Q: What is the target, and where does the binder sit?

A: It is 3 beta-hydroxysteroid dehydrogenase/Delta 5-->4-isomerase from Mycolicibacterium chubuense, possibly just one domain of it. The site is an exposed strand with neighbouring helices and loops. The structures and outcomes here all come from computation, and none has been checked by experiment.

Q: The target sequence is: MGDASLTTELGRVLVTGGSGFVGANLVTTLLDRGLEVRSFDRAPSPLSAHPRLETVEGDITDPEVVARAVAGIDTVIHTAAIIDLMGGASVTEEYRRRSFAVNVTGTENLVRAAQAAGVQRFVYTASNRFSNKDGLLAALGRGTTRRRGPSAPAS

The starting binder, a 94-residue minibinder, is: MGMEMEFIFEEETENKIIEIEIILRPDGEVTFILRLTPKDDDDDDDIEIEITAIVSPETRKEILKEVRKLMQYPYEYIPSPVLRILRILRRSLR

Folding the sequences together gives this model.
């Protein structure tokens, strides 16, 4: 395994938006690192069959599909599909606003389903970079080993 | 209930990369990270702010409200919700 702590800390991973450009690259990277991955998207997966890859086709606004998608999952990585779908700057801004509004509702549904299913870790990521999966994976590793500063009194 | 939530926002602009990370743990601990990485050649130009605090359930809800706002906009500068989260967490450090 190329990153031993990542497999142990993430367990079985759900990647939403897994058929998009960023999501598919993330799925591939996680599979290459030895993780079991479920990919969830409205679109069919572009990835070849893989013994540790399961695909679920569906819409995050459908609670039955979302419940299936999160079942048995330890970590959810929710990629905001808006960034995967946009190219042009000016048209991109209007499309991003509308798509973000839809994604906020879908994200809230997914969080509720993940909580109900006993998911341990929920990660939301939004990026306008093509290949930010390495930064995401580094952040996930830091989160599991990050030193905490002194606690403040609760208010 | 025990789900850790992490929200990671990254925007590449013409001159810099802006990274915002907010980690909300089940025990009430919140970690906020802001990184500004210039796109020039110098590795030591990064600016990083990291704050960790234990917050009340009410403060956690305030932070999540600001996170929800961050989901709605592209980032060309440090957005107002980021500044509000910083202010909320600084109150919790007192």
């Amino acid at each position: 395994m190329g990153d031993a702590s990542l497999t142990t800390e993430l367990g079985r991973v759900l990647v939403t938006g897994g058929s998009g450009f960023v999501g598919a690259n993330l799925v591939t990277t996680l599979l290459d690192r030895g993780l079991e991955v479920r990919s969830f998207d409205r679109a069919p997966s572009p990835l070849s069959a893989h013994p540790r890859l399961e695909t679920v086709e569906g819409d995050i606004t459908d609670p039955e599909v979302v419940a299936r998608a999160v079942a048995g999952i330890d970590t959810v990585i929710h990629t905001a599909a808006i960034i995967d779908l946009m190219g042009g700057a000016s048209v991109t801004e209007e499309y991003r606003r509308r798509s973000f509004a839809v994604n906020v509702t879908g994200t809230e549904n997914l969080v509720r389903a993940a909580q109900a299913a006993g998911v341990q870790r929920f990660v939301y990521t939004a990026s306008n970079r093509f290949s930010n999966k390495d930064g995401l994976l580094a952040a996930l590793g830091r989160g599991t080993t990050r030193r905490r500063g002194p606690s403040a009194p609760a208010s | 209930m025990g789900m850790e939530m992490e929200f990671i926002f990254e925007e590449e602009t013409e001159n810099k990369i802006i990274e915002i990370e907010i980690i909300l743990r089940p025990d009430g601990e919140v970690t906020f990270i802001l990184r500004l990485t210039p796109k020039d050649d110098d590795d030591d130009d990064d600016i990083e702010i990291e704050i960790t605090a234990i917050v009340s359930p009410e403060t956690r809800k305030e932070i999540l409200k600001e996170v929800r706002k961050l989901m709605q906009y592209p980032y060309e500068y440090i957005p107002s919700p980021v500044l509000r989260i910083l202010r909320i967490l600084r109150r919790s450090l007192r």

How do they meet?

A: The binder's first strand pairs through backbone hydrogen bonds with the target's Gln120 to Asn128. The binder's first helix rests against the target's Val104, Glu108 and Tyr124.

Q: Could you help me understand how Glu10Arg/Gln72Arg affects recognition of the target?

A: Predicted recognition is essentially the same. The binder's Glu10, on the pairing strand, forms a salt bridge with the target's Arg129 and packs against Ser127, Arg129 and Asn132. Arginine loses these contacts but keeps the backbone pairing, which may explain the tolerance. Binder position 72, in the first helix, only grazes the target's Phe100 and Val104 either way.

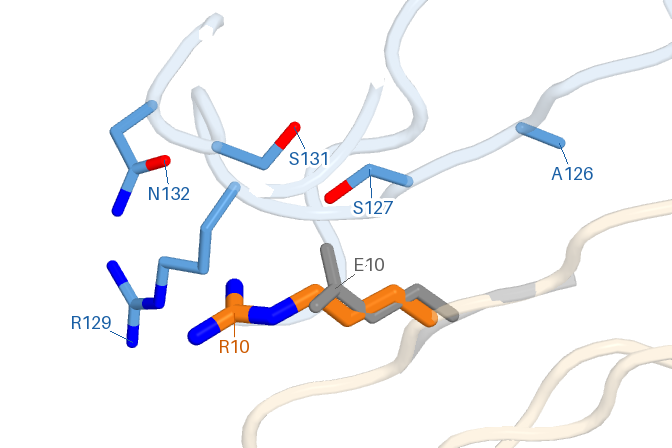
Glu10Arg is shown with the old side chain in gray, the new one in orange and target residues, including Ser127, Arg129 and Asn132, in blue. Throughout, dashed lines are the polar contacts of just the one model drawn; only those that persist from model to model count as bonds in the text.

Q: Would Met3Gln/Phe7Leu/Glu21His bind any differently from the best design so far?

A: No, the prediction is much the same. The binder's Met3, in the opening loop, nestles among the target's Ala114, Gln115, Val119, Arg121 and Phe122. Glutamine keeps only the Phe122 packing but hydrogen-bonds to the Val119 backbone. On the binder's strands, Leu7 still meets the target's Tyr124 and His21 settles against Ala139. The pose shifts, and gains along the pairing strand may offset lost helix packing on the target's Val104.

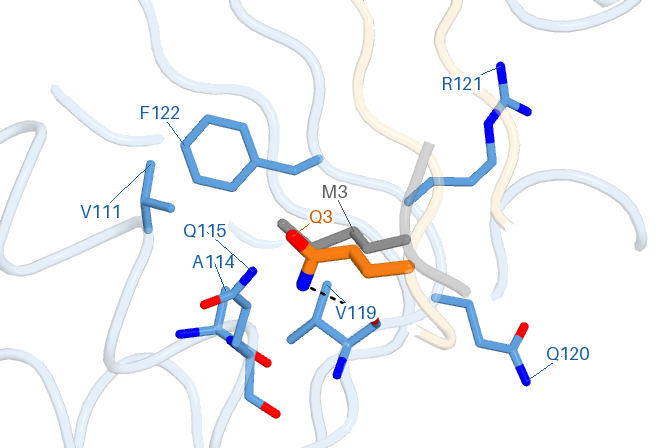
Met3Gln is shown with the target's Ala114, Gln115, Val119 and Phe122.

Q: Is Glu10Tyr/Arg25Glu/Pro74Lys likely to harm binding?

A: No, it is predicted to be neutral. The binder's Tyr10 keeps the packing but loses the salt bridge and the hydrogen bonds to the target's Ser127 and Asn128. On the second strand, Glu25 trades a hydrogen bond to the target's Gly143 backbone for a salt bridge with Arg146, perhaps compensating. Lys74, in a binder loop, merely brushes the target's Asp84.

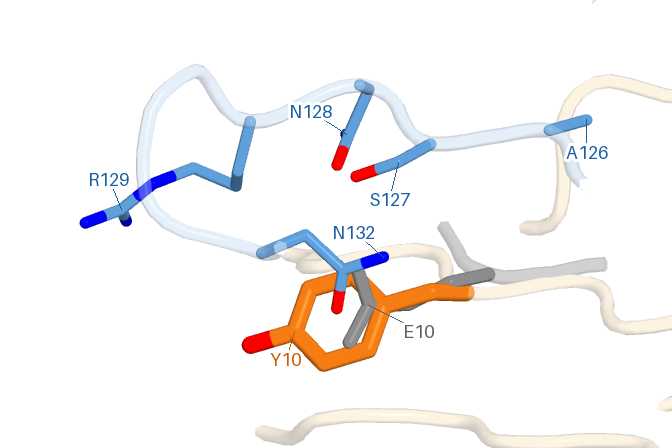
Glu10Tyr is shown with the target's Ser127, Asn128, Arg129 and Asn132.

Q: Which way does affinity move with Glu4Asp/Glu10Leu?

A: Computed affinity stays put. Binder position 4 keeps its backbone pairing while its salt bridge moves from the target's Arg121 to Arg147. Leu10 gives up the bridge to the target's Arg129 and packs on Ser127, Asn132 and Leu136, so nonpolar contact may substitute for charge.

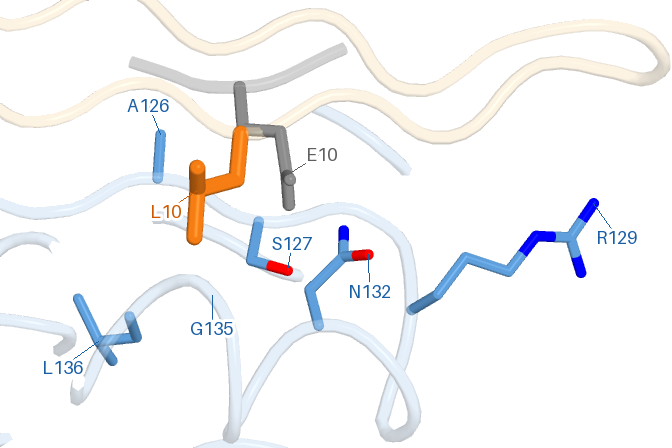
Glu10Leu is shown with the target's Ser127, Arg129, Asn132 and Leu136.

Q: What does Ala53Gly/Ile54Leu/Gln72Asn do to recognition?

A: Modelled recognition hardly changes. Binder positions 53 and 54, on the fourth strand, have no lasting target contact before or after. Asn72 rests against the target's Phe100, while the binder's Met71 loses Val104, possibly an even exchange.

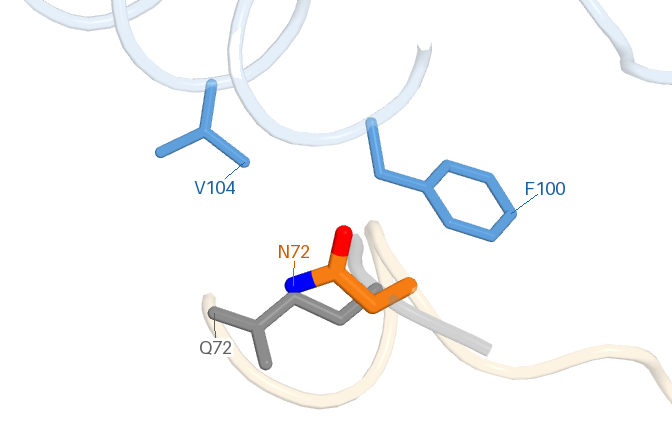
Gln72Asn is shown with the target's Phe100 and Val104.

Q: Would Gly2Leu/Ser92Arg alter binding strength?

A: No, predicted strength is about the same. Near the binder's tip, Gly2 skims the target's Gln120 and Leu2 skims Gln115, while neighbouring Met3 adjusts its packing. Position 92, in the binder's second helix, stays off the interface.

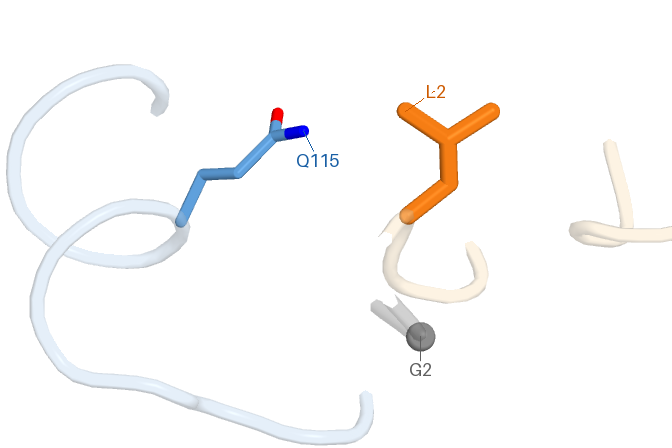
Gly2Leu is shown with the target's Gln115.

Q: Is Ser92Trp likely to be harmful?

A: No, the expected effect is neutral. Even this large ring finds no stable contact with the target. The binder's Glu12 loses its salt bridge to the target's Arg129, and Met71 its packing on Val104, with no evident cost.

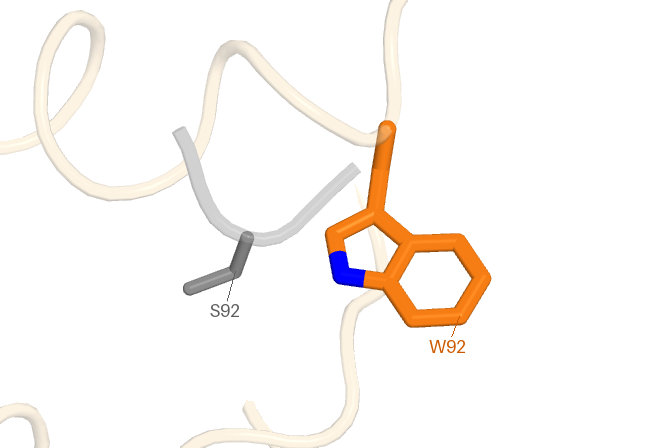
Ser92Trp is shown with the old binder laid onto the new pose and no target residue close enough to draw.

Q: Where does affinity go with Glu10Asp?

A: Predicted affinity goes up, and this becomes the best design so far. The binder's Asp10 retains the salt bridge with the target's Arg129 and the hydrogen bond to Ser127, and adds one to Asn132. The pose shifts, costing this residue's backbone pairing and the bridge from the binder's Glu6 to the target's Arg121. Since the variants with arginine, tyrosine and leucine hold level, charge seems dispensable here, but a shorter acid may fit this polar patch especially well.

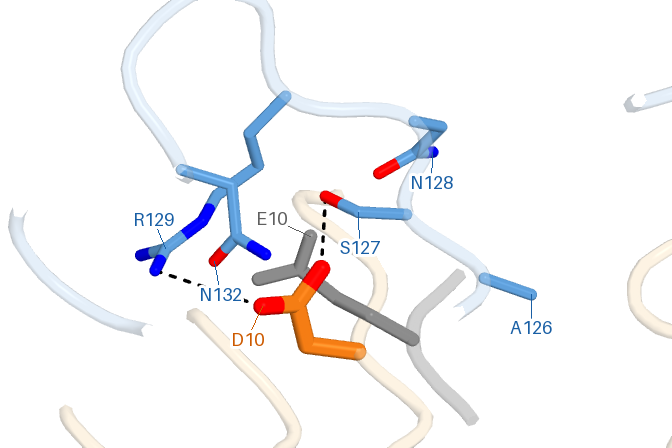
Glu10Asp is shown with the target's Ser127, Arg129 and Asn132.

Q: With Asp10 carried forward, how does Leu64Arg affect recognition?

A: Recognition looks unchanged in the prediction. Leu64, in the binder's first helix, has no regular target contact, whereas arginine reaches the target's Glu108 as the pose shifts. Exposed salt bridges often add little, because water already satisfies both charges.

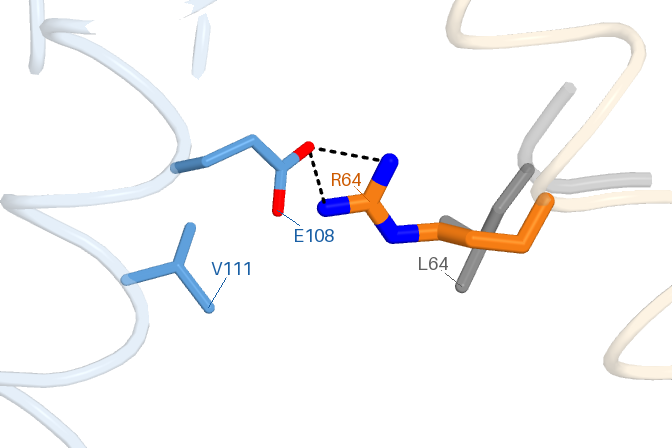
Leu64Arg is shown with the target's Glu108 and Val111.

Q: Would Met3Phe/Glu29Gln/Gln72Val bind differently from the best design so far?

A: Yes, it is predicted to bind more weakly. The binder's Phe3 keeps the target's Ala114, Gln115 and Phe122 and gains Gln120, but loses Val119 and Arg121. Position 29, on the binder's third strand, stays clear of the target, and Val72 packs on Phe100 as glutamine now does. A rigid ring may fit worse than flexible methionine or glutamine at position 3, though no edit is isolated.

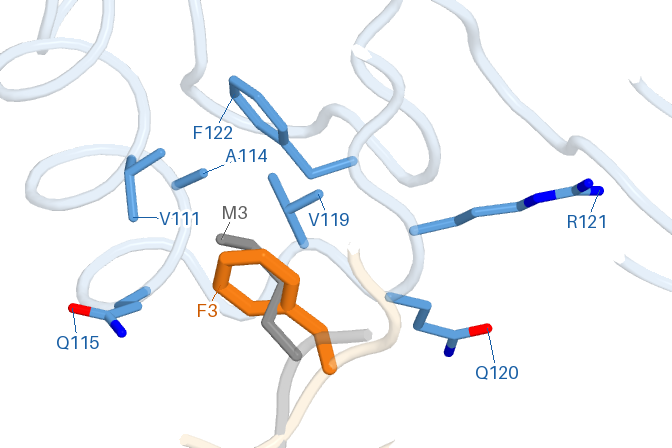
Met3Phe is shown with the target's Ala114, Gln115, Val119, Arg121 and Phe122.

Q: Is Glu19Asp/Tyr75Phe likely to hurt binding?

A: Yes, predicted binding is far worse. In the best design so far, the binder's second-strand Glu19 forms a salt bridge with the target's Arg129, and Tyr75, in a loop, lies against Leu85. The edited binder has no reliable placement, so its contacts cannot be read. The shorter acid's reach, the missing hydroxyl or both could be responsible.

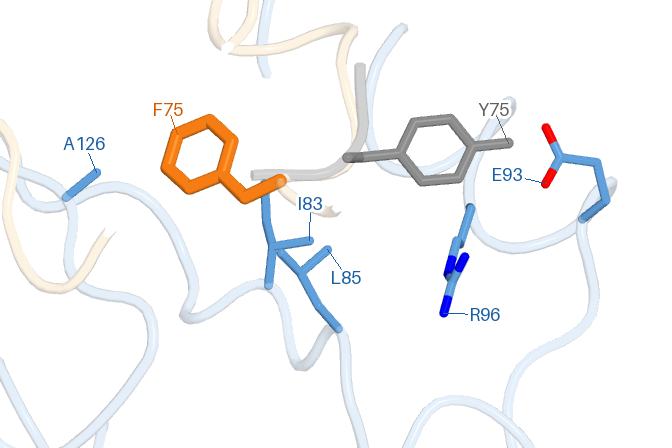
Tyr75Phe is shown with the target's Ile83, Leu85, Glu93, Arg96 and Ala126.

Q: In which direction does Gln72Phe move affinity?

A: Neither, by prediction. The pose shifts, and the binder's Phe72 extends its packing from the target's Phe100 to Asn103 and Val104. As with arginine and asparagine, no benefit follows, suggesting that this position contributes little.

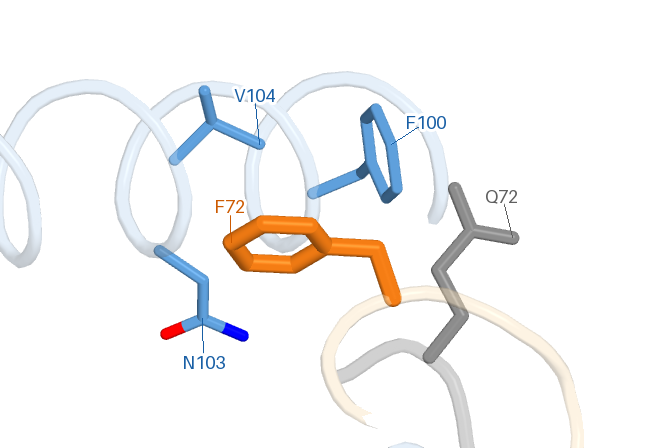
Gln72Phe is shown with the target's Phe100, Asn103 and Val104.

Q: Could you explain the effect of Glu6Val/Glu11Leu/Glu29Asn on recognition?

A: Predicted recognition improves, making this the best design so far. The binder's Val6 keeps glutamate's backbone pairing with the target's Phe122 and Tyr124 and its packing on Val123. Further along, Leu11 comes within light reach of the target's Ile82, Ala126, Asn128 and Arg129, while Asn29 remains out of contact. The pose shifts, the binder's Phe9 gains the target's Ala126, and Asp10 now bonds to Ser127 through its backbone instead of its side chain. Valine favors strands and suits a nonpolar neighbour, which may help, but the credit belongs to the whole set.

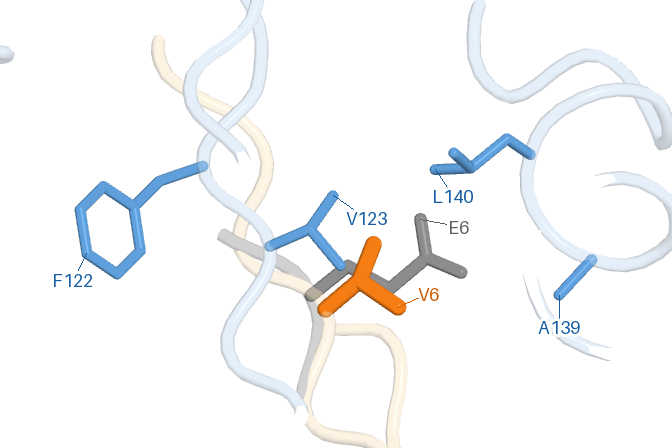
Glu6Val is shown with the target's Phe122, Val123, Ala139 and Leu140.

Q: With those edits kept, would Glu4Lys/Met5Ile change binding?

A: No, computed binding is about equal. The binder's Lys4 replaces a salt bridge to the target's Arg121 with a like-charge approach, but keeps the backbone pairing and hydrogen-bonds to the Gly143 backbone. Next door, Ile5 packs on the target's Phe122, which methionine only grazes. These changes may cancel.

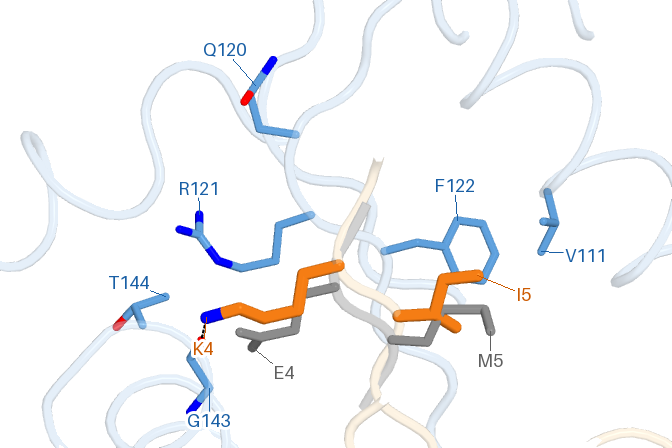
Glu4Lys/Met5Ile is shown with the target's Val111, Arg121, Phe122 and Gly143.

Q: Is Phe9Trp/Thr31Ser likely to be harmful?

A: No, it is predicted to be beneficial and becomes the best design so far. The binder's Trp9 packs on the target's Tyr124 and Ala126, just as phenylalanine does, and position 31, on the third strand, makes no lasting contact either way. The pose shifts and the larger ring may cover that surface better, but the contacts do not settle the cause.

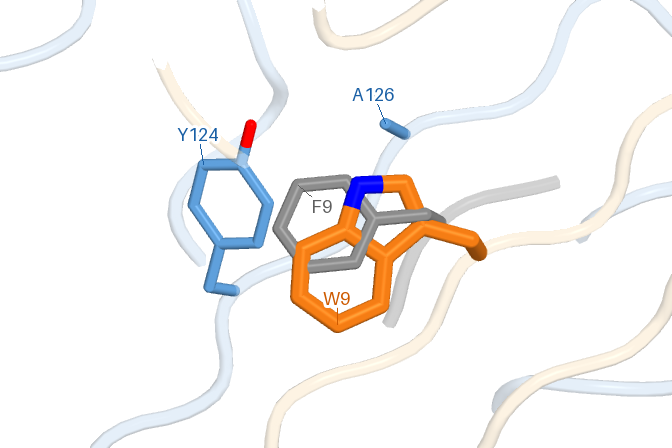
Phe9Trp is shown with the target's Tyr124 and Ala126.

Q: Which design is best overall?

A: That last candidate, predicted to be far better than the start, with a confidently modelled interface. It carries Glu6Val/Phe9Trp/Glu10Asp/Glu11Leu/Glu29Asn/Thr31Ser.

Its sequence is: MGMEMVFIWDLETENKIIEIEIILRPDGNVSFILRLTPKDDDDDDDIEIEITAIVSPETRKEILKEVRKLMQYPYEYIPSPVLRILRILRRSLR

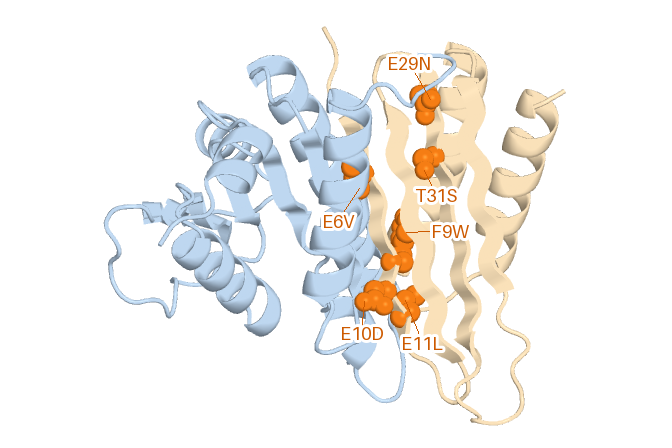
The whole final complex is shown with the target in pale blue, the binder in pale orange and side chains that differ from the start as orange spheres.

Q: What does this target want from a binder?

A: The predictions favor a strand paired through binder positions 4, 6, 8 and 10, with nonpolar side chains along its middle: Val6 against the target's Val123, Ile8 against Thr125, and Phe7 and Trp9 against Tyr124. They favor a short acid at position 10 near the target's Arg129, the only gain traced to a single edit, and accept flexible Met3 beside Phe122.

Beyond the strand, the binder's Arg68 pairs with the target's Glu108, Met71 packs on Tyr124, and Tyr75 lies on Leu85 and hydrogen-bonds to the Ala80 backbone. The predictions argue against combining Glu19Asp with Tyr75Phe and, less firmly, against phenylalanine at position 3. The extra charge or bulk tried at binder positions 64, 72 and 92 brings no predicted gain.